# An antibody Fv against a Coccolithovirus NFACT RNA-binding domain-containing protein

The Fv covered a largely helical surface of its target, the NFACT RNA-binding domain-containing protein of Coccolithovirus. Exposed leucine and phenylalanine side chains lay among charged and polar residues, bordered by loops and the N-terminus of the modelled chain. All structures and binding changes described here were computed, not measured experimentally.

Target sequence: MRTYTLESNNKVYVGQNARDNEEMVLFFNEFDALWFHIEDESGPHVIVESASATDIKEASRYARGNHIGKCTVMYCNIRELSKNHKCAVGEFITPENYNTVTLKK

Starting Fv: VH: EVQLVESGAEVKKPGSSVKVSCKASGDSFGSYIISWVRQAPGQGLEWMGGILPIVGKANYAQKFQGRVTITADESTSTAYMELSSLRSEDTAVYYCARGPYYYDDSSGRYKARAVWGQGTTVTVSS VL: QSALTQPASVSGSLGQSVTISCTGSSSNIGKFGYVSWYQQHPGKAPNLMIYDITRPSGVSNRFSGSKSGNTASLTISGLQAEDEADYYCSSFAKGKGRVFGGGTKLTVL

Co-folded model of the target and the binder:
């Protein structure tokens, strides 16, 4: 897991593997946090304890991972994530009504 | 492998505090949640809270909110649980625990595994 | 007071099978899917037997886990004397940390 400081001085947490992703999501479930992930691809899980538009945009860039070019990043309140018995470690089910950020570069 | 070794048994008076340590050996201390679970004599397991040391924050069961403080020191690979305003009902075995999964860096595989400390008996008597 | 309900006790004869239930809600078992099962002998720390449907290394294949809706089950086949212990289920809960069931005492006859 890596931690970065946003321009707002809030922290963003970026999972580097399935272990990090699992531990981060389960831990932050008790806090008011947003979860980010690139849509329809493998990528890092990203968490920020902020709902500001600037923090959301900045955090979404970390969820791009190794993707080059235009992509869509989904985000939701972390408490909207769920699991079933088919989910592996670090896998979660997103809500039907998640939010998105489009990254052009 | 990973082991969790707790501090020794304690006898405490009502109204005092106890601080139990949990030293982790092995890998990745900062990247795993360390939970604290207690068990009163003849009773079930009760989750008190946990910490993800790299984040440096703790979460707490509502029952213990305001009386428990959970901390971690990454430099010594040690987690701590401090319970204040002790009562006779706080007489219990206090466990630290990690899991229920483990990432084995040498094999690159996830395994179902939990690691529990040996338990710390805290006796609160007047 | 537990969010997860287990029977207080179950019993079975040597060589038979028993099933221990763990019933929660849509905010825990129904939402997160992962249920841990712990065996505890007197005076010992709990030991993980099942994580969802996966056994830890060294745990007998006589132990299996299953889940349907808000209920998880631990099945122990071919009961042996050493299986006599307390069994706890545990789940993650929305907006909370972990919760434990009240425990089930297994008696082997």
């Amino acid at each position: 897991m890596r931690t970065y400081t946003l321009e707002s001085n809030n922290k963003v947490y970026v999972g580097q593997n399935a272990r990090d992703n699992e531990e981060m999501v389960l831990f932050f479930n008790e806090f008011d946090a947003l979860w980010f992930h690139i849509e329809d691809e493998s990528g890092p899980h990203v968490i920020v304890e902020s709902a500001s538009a600037t923090d959301i945009k900045e955090a979404s860039r970390y969820a791009r991972g190794n993707h080059i070019g235009k992509c869509t990043v989904m985000y939701c309140n972390i408490r909207e994530l769920s699991k079933n018995h088919k989910c592996a470690v670090g896998e979660f089910i997103t809500p039907e009504n998640y939010n998105t950020v489009t990254l052009k570069k | 492998e990973v082991q969790l070794v707790e501090s020794g048994a304690e006898v405490k008076k009502p109204g005092s505090s106890v601080k139990v340590s949990c030293k982790a050996s092995g890998d990745s201390f900062g990247s795993y949640i360390i939970s604290w679970v207690r068990q009163a004599p003849g009773q079930g397991l009760e989750w008190m809270g946990g910490i993800l040391p790299i984040v440096g924050k703790a979460n707490y069961a509502q029952k213990f909110q305001g009386r428990v403080t959970i901390t971690a020191d990454e430099s010594t690979s040690t987690a701590y649980m401090e319970l204040s305003s002790l009562r006779s009902e706080d007489t219990a075995v206090y466990y630290c625990a990690r899991g229920p999964y483990y990432y084995d860096d040498s094999s690159g595989r996830y395994k179902a595994r939990a690691v529990w400390g040996q338990g710390t008996t805290v006796t609160v008597s007047s | 007071q537990s969010a997860l309900t287990q029977p207080a006790s179950v019993s079975g004869s040597l060589g038979q099978s028993v099933t221990i239930s763990c019933t929660g809600s849509s905010s825990n078992i129904g939402k997160f899917g992962y249920v841990s099962w712990y065996q505890q002998h007197p005076g010992k720390a709990p030991n993980l037997m099942i994580y969802d449907i996966t056994r830890p290394s060294g745990v007998s294949n006589r132990f299996s886990g299953s889940k349907s809706g808000n209920t998880a089950s631990l099945t122990i086949s071919g009961l042996q004397a050493e299986d006599e212990a307390d069994y706890y289920c545990s789940s993650f809960a929305k907006g909370k940390g972990r919760v434990f069931g009240g425990g089930t005492k297994l008696t082997v006859l």

Numbering is sequential along each chain and follows no antibody scheme. H: and L: mark the heavy and light chains, and residues without a prefix belong to the target.

At the start, CDR-H1 and CDR-H3 met Arg19 and Glu23, CDR-H2 covered the aromatic patch around Phe27, and the light chain reached Leu26, Asn29 and the Lys83 loop. Each variant was built on the baseline, meaning the best design so far, and compared with it.

## Variant 1: L:p.Tyr34Leu

In CDR-L1, L:Tyr34 rested against Lys83 and hydrogen-bonded to the Cys87 backbone. With leucine in its place, computed binding went up, and this variant became the baseline.

Leucine gave up the hydrogen bond, kept Lys83 and reached Leu26, while the L:Lys96 backbone gained a bond to Glu30. A branched aliphatic side chain probably suited the nonpolar surface of Leu26 better.

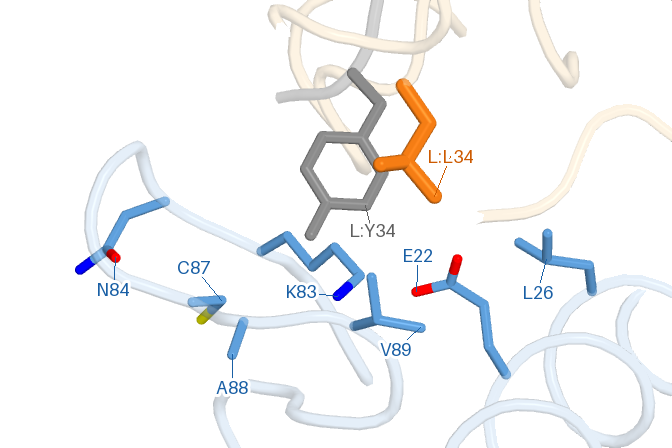
L:p.Tyr34Leu is shown near Leu26, Lys83 and Cys87, with the old side chain gray, the new one orange and target residues blue. Each close-up shows one of several predicted models, with close polar atoms joined by dashes; the text counts only contacts that most of the models share.

## Variant 2: H:p.Ser31Trp, H:p.Ile54Thr, L:p.Leu34Val

H:Ser31 in CDR-H1 bonded to Arg19 through its own backbone, H:Ile54 in CDR-H2 touched Met1, and L:Leu34 lay against Leu26 and Lys83. Predicted affinity fell sharply, so the baseline stayed.

Tryptophan spread over Met1, Arg19 and Asp20, but threonine only grazed Met1 and valine made no lasting contact. Shortening the hydrophobic side chains may have cost more than the indole supplied, although the edits were not tested separately.

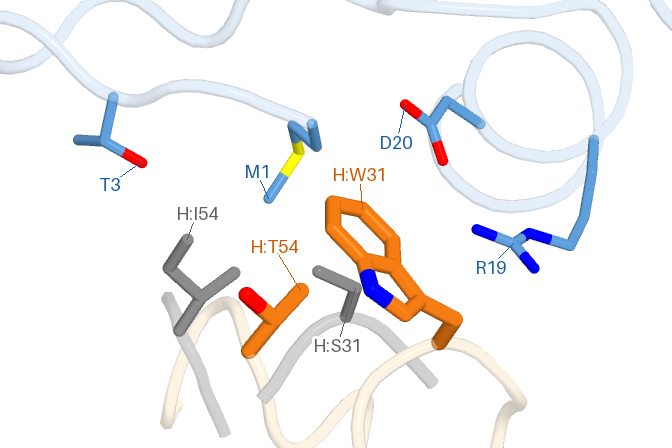
H:p.Ser31Trp and H:p.Ile54Thr are shown with Met1, Thr3, Arg19 and Asp20.

## Variant 3: H:p.Val55Lys, H:p.Tyr101Lys, L:p.Tyr51Leu

H:Val55 in CDR-H2 sat among Tyr13, Phe27 and Phe28. H:Tyr101 in CDR-H3 contacted Arg19 and Glu23, and the framework residue L:Tyr51 hydrogen-bonded to Glu22. The combination was predicted to be severely damaging and was dropped.

The Fv could not be placed reliably, leaving no new contacts to interpret. One plausible cause was the cost of burying a charged lysine in the aromatic patch.

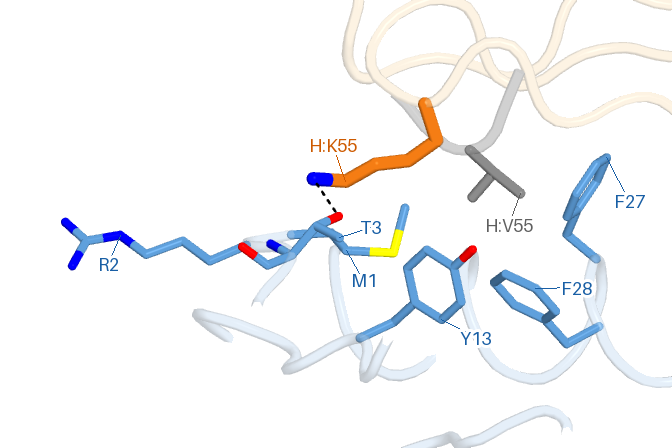
H:p.Val55Lys appears beside Tyr13, Phe27 and Phe28.

## Variant 4: H:p.Ser31Tyr, L:p.Gly95Asn, L:p.Gly97Arg

Each replaced residue hydrogen-bonded through its backbone: H:Ser31 to Arg19, and the CDR-L3 glycines to Glu30. Computed binding went down steeply, and the baseline held.

No dependable binding geometry emerged. Glycine allows backbone angles that strain other residues, so the light-chain edits may have distorted the loop facing Glu30. The bulky tyrosine could also have contributed.

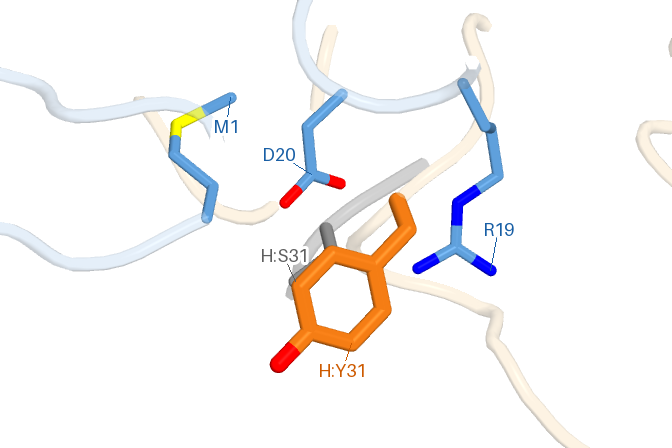
H:p.Ser31Tyr is drawn with Met1, Arg19 and Asp20.

## Variant 5: H:p.Ser31Asp, H:p.Ile33Val, L:p.Phe92Tyr

H:Ser31 had its backbone bond to Arg19. Nearby in CDR-H1, H:Ile33 touched Glu23 and Phe27, with its backbone bonded to Glu23, while L:Phe92 in CDR-L3 leaned on Leu26. A large fall in predicted affinity followed, and the edits were set aside.

Aspartate formed a salt bridge with Arg19 but approached the like-charged Asp20. Valine lost the packing against Glu23, and tyrosine added contact with Asn29. Repulsion and looser packing, including the loss of H:Val55 from Phe27, may have outweighed the gains, but the contacts did not clearly explain so large a drop.

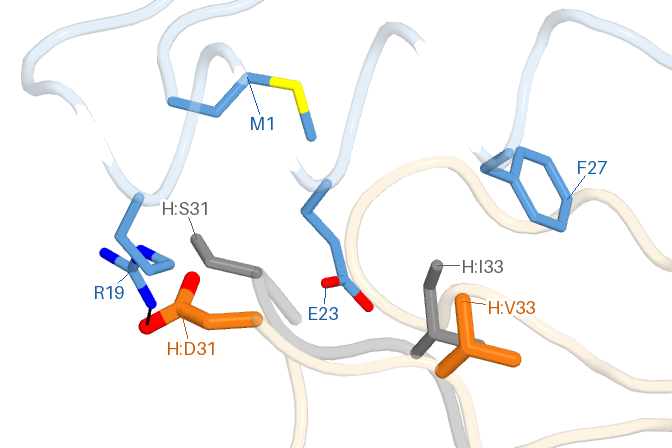
H:p.Ser31Asp and H:p.Ile33Val appear with Met1, Arg19, Glu23 and Phe27.

## Variant 6: H:p.Ile33Thr, H:p.Ala112Pro, L:p.Arg98Tyr

H:Ile33 presented a nonpolar side chain to Glu23 and Phe27. Neither H:Ala112 in CDR-H3 nor L:Arg98 in CDR-L3 consistently touched the target. Together the edits were predicted to be advantageous, and all three entered the baseline.

Threonine lost the isoleucine's packing but kept the backbone bond to Glu23 and added a side-chain hydrogen bond to it. Proline stayed out of contact, and tyrosine merely brushed Leu26. Giving the carboxylate a hydroxyl partner plausibly helped, though the other edits might have acted through loop shape.

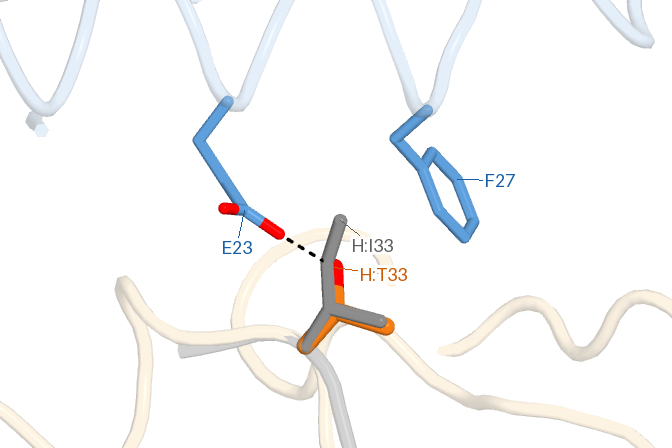
H:p.Ile33Thr is shown next to Glu23 and Phe27.

## Variant 7: H:p.Ser31Asp

In the new baseline, H:Ser31 hydrogen-bonded to the Met1 backbone as well as to Arg19. With aspartate as the only edit, computed binding went down, and the variant was not kept.

The Arg19 bond survived, but the Met1 bond disappeared and the new carboxylate lay close to Asp20. Exchanging a hydrogen bond for a nearby like charge was the likely cost.

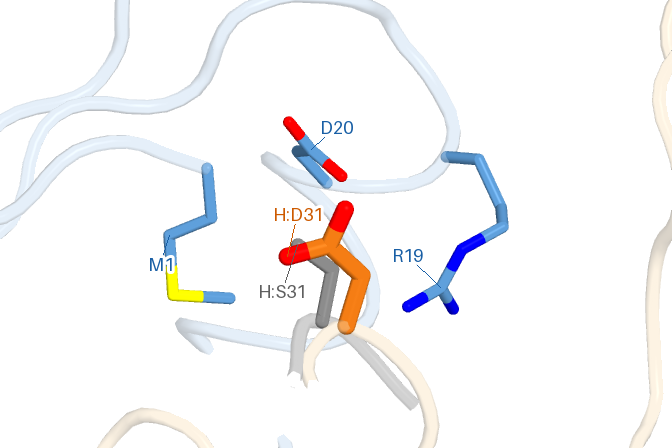
H:p.Ser31Asp is shown among Met1, Arg19 and Asp20.

## Variant 8: L:p.Pro56Ala

L:Pro56 in CDR-L2 had no stable contact with the target. Alanine was predicted to be tolerated, with essentially no change, and the baseline retained proline.

Alanine made no lasting contact either, although H:Tyr110 lost its packing against Arg19. The position was probably too far from the target to matter much.

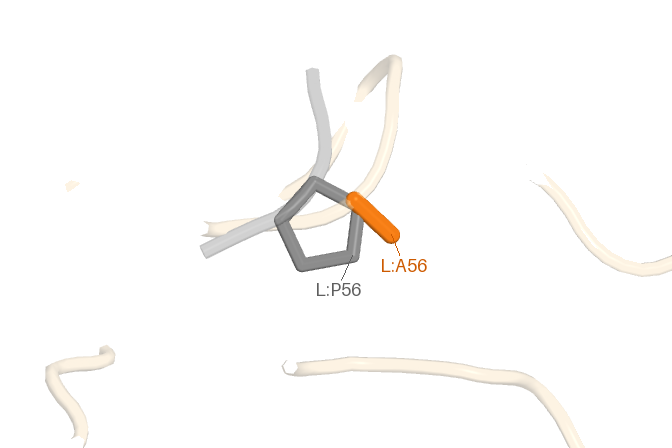
L:p.Pro56Ala is shown with no target residue near enough to draw.

## Variant 9: H:p.Tyr32Phe, H:p.Val55Ala, L:p.Leu34Asn

H:Tyr32 in CDR-H1 lay along Arg19, H:Val55 occupied the aromatic patch, and L:Leu34 bridged Leu26 and Lys83. Predicted affinity fell a long way, leaving the baseline unchanged.

Phenylalanine preserved the Arg19 contact. Alanine kept Tyr13 but lost Phe27 and Phe28, and asparagine traded the leucine's packing for a hydrogen bond to Glu22. Reduced hydrophobic contact at either or both of these sites seemed the likeliest cause.

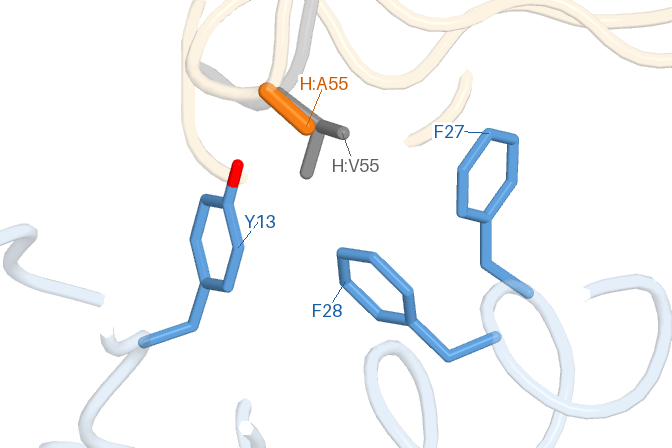
H:p.Val55Ala is drawn with Tyr13, Phe27 and Phe28.

## Variant 10: H:p.Thr33Tyr, L:p.Lys31Asp, L:p.Gly95Tyr

H:Thr33 hydrogen-bonded to Glu23, L:Lys31 in CDR-L1 to the Arg79 backbone, and the L:Gly95 backbone to Glu30. This set was predicted to be damaging and was not carried forward.

All those bonds were lost. H:Tyr33 settled against Glu23 and Phe27, L:Tyr95 met Arg79, and L:Asp31 scarcely reached Lys83. The added aromatic packing apparently failed to compensate for the missing polar contacts.

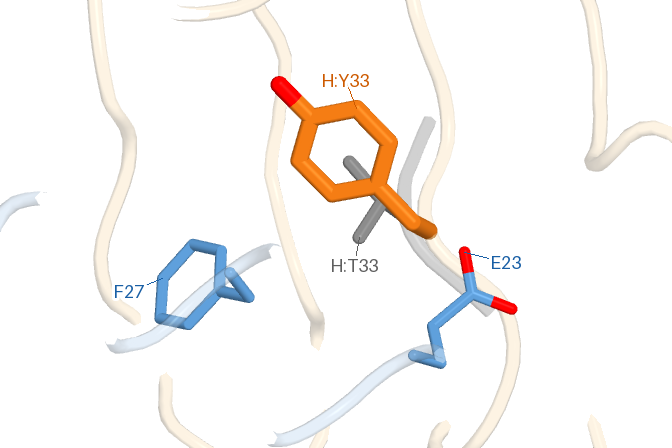
H:p.Thr33Tyr appears alongside Glu23 and Phe27.

## Variant 11: H:p.Tyr101Gln

H:Tyr101 contacted Arg19, Glu22 and Val89 and hydrogen-bonded to Glu22. With glutamine, computed binding stayed about level, and tyrosine remained in the baseline.

Glutamine kept only Arg19, while the neighbouring H:Tyr102 picked up Val89. That compensation may explain why the ring and its hydrogen bond appeared dispensable.

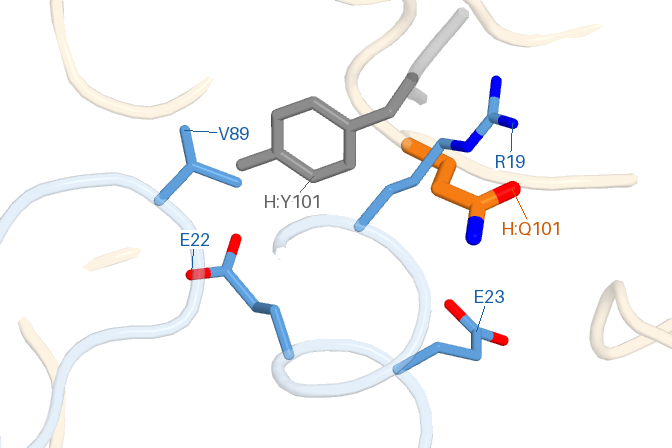
H:p.Tyr101Gln is shown with Arg19, Glu22, Glu23 and Val89.

## Variant 12: H:p.Ser31Asp, L:p.Thr54Lys, L:p.Phe92Tyr

H:Ser31 bonded to Met1 and Arg19, L:Thr54 in CDR-L2 had no regular partner, and L:Phe92 now rested on Asn29 and Glu30. Predicted affinity rose, making this variant the baseline.

The tyrosine hydrogen-bonded to Glu30, the L:Lys96 backbone regained its bond to that residue, and the new lysine only skimmed Val89. Aspartate still lay near Asp20 but this time kept the Met1 bond.

Since aspartate alone had lowered computed binding, the light-chain edits probably offset its cost. Context seemed to matter too: H:Asp31 and L:Tyr92 had also occurred together in variant 5, where the tyrosine made no bond to Glu30.

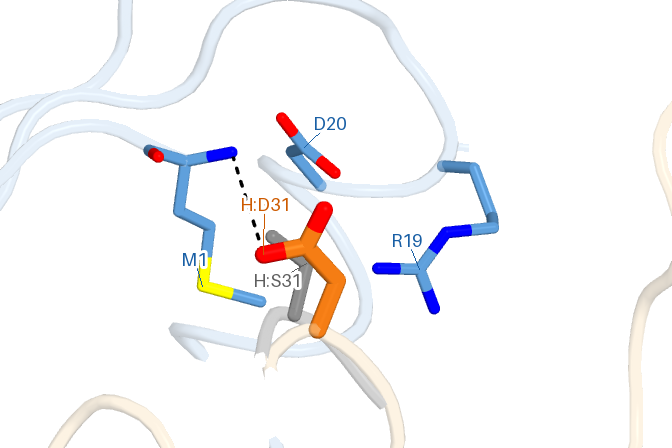
H:p.Ser31Asp is drawn beside Met1, Arg19 and Asp20.

## Variant 13: L:p.Phe32Pro

L:Phe32 in CDR-L1 nestled among Leu26, Asn29, Ser82, Lys83 and the target's Phe92. Proline was predicted to be highly damaging, and phenylalanine was retained.

The modelled complex was too uncertain to show new contacts. The edit removed a ring that spanned the target's helix and loops, and proline also restricts the backbone. Either effect could have been responsible.

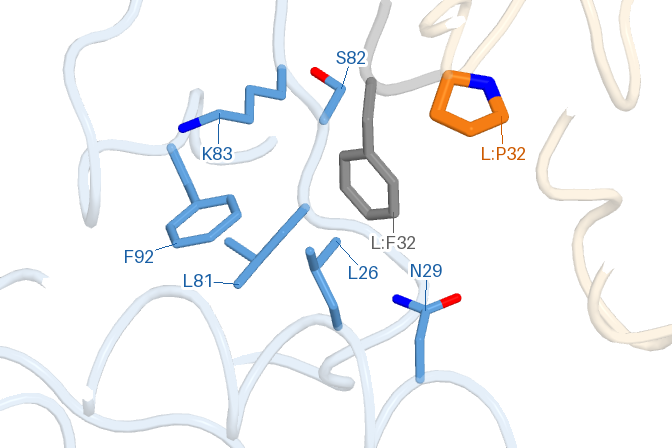
L:p.Phe32Pro appears with the target's Leu26, Asn29, Ser82, Lys83 and Phe92.

## Variant 14: H:p.Val55Tyr, H:p.Lys57Ile, L:p.Lys94Asn

H:Val55 contacted Tyr13, Phe27 and Phe28. Its CDR-H2 neighbour H:Lys57 lay on Phe31 and formed a salt bridge with Glu49, while L:Lys94 in CDR-L3 hardly reached Glu30. Computed binding went down markedly, and the baseline stood.

The Fv shifted on the target. Tyrosine met Arg2, Tyr13 and Met24, isoleucine took over Phe27 and Phe28, and asparagine bonded to Asn29 and the Arg79 backbone. The salt bridge vanished, as did the CDR-H1 backbone bonds to Arg19 and Glu23. Extra bulk and the missing charge may have pulled the heavy chain out of register.

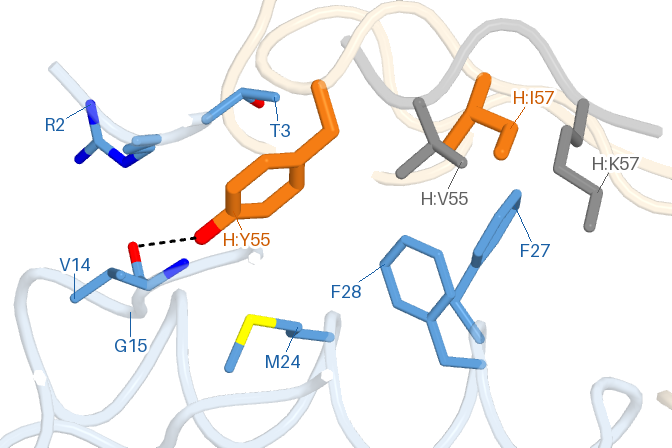
H:p.Val55Tyr and H:p.Lys57Ile are shown with Arg2, Met24, Phe27 and Phe28.

## Variant 15: H:p.Tyr32Trp, H:p.Thr33His, L:p.Tyr92Gly

H:Tyr32 touched Arg19, H:Thr33 bonded to Glu23, and L:Tyr92 engaged Asn29 and Glu30. Predicted affinity fell heavily, and none of the edits was adopted.

No trustworthy arrangement of the complex was obtained. Larger rings may have crowded CDR-H1 while glycine stripped away the light-chain contact, but their shares could not be separated.

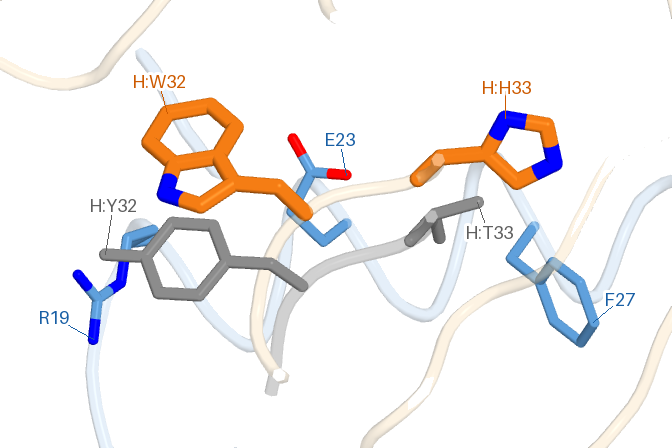
H:p.Thr33His and H:p.Tyr32Trp are drawn with Arg19, Glu23 and Phe27.

## The resulting design and what the target wants

Variant 12 ranked best overall, with a confidently modelled interface and computed binding far above that of the start. It carried H:p.Ser31Asp, H:p.Ile33Thr, H:p.Ala112Pro, L:p.Tyr34Leu, L:p.Thr54Lys, L:p.Phe92Tyr and L:p.Arg98Tyr.

Final Fv: VH: EVQLVESGAEVKKPGSSVKVSCKASGDSFGDYTISWVRQAPGQGLEWMGGILPIVGKANYAQKFQGRVTITADESTSTAYMELSSLRSEDTAVYYCARGPYYYDDSSGRYKPRAVWGQGTTVTVSS VL: QSALTQPASVSGSLGQSVTISCTGSSSNIGKFGLVSWYQQHPGKAPNLMIYDIKRPSGVSNRFSGSKSGNTASLTISGLQAEDEADYYCSSYAKGKGYVFGGGTKLTVL

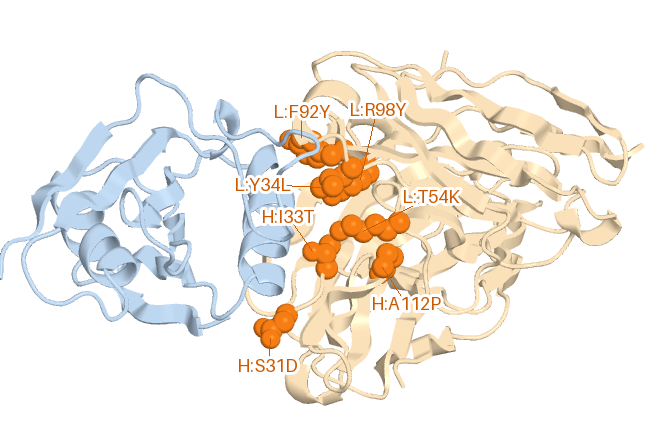
The whole final complex is shown with the target pale blue, the binder pale orange and the side chains that differ from the start as orange spheres.

The predictions favored well-sized hydrophobic side chains over the target's nonpolar surface. Single edits supported L:Phe32 and L:Leu34 against Leu26 and Lys83, and combined edits pointed to a compact, branched H:Val55 against Tyr13, Phe27 and Phe28.

Around that core, the favored designs gave acidic residues a partner: the small hydroxyl side chain of H:Thr33 for Glu23, the positive charge of H:Lys57 for Glu49, and L:Tyr92 with a glycine-rich CDR-L3 backbone for Glu30. These preferences came from grouped edits and were less certain. Glutamine at H:101 and alanine at L:56 were predicted to be tolerated.

The predictions argued against proline at L:32 and, more tentatively, against shorter or polar residues at L:34, charge or a change of size at H:55, rings at H:33 and replacement of the CDR-L3 glycines. Aspartate at H:31, next to Asp20, was disfavored on its own, even though the best design contained it.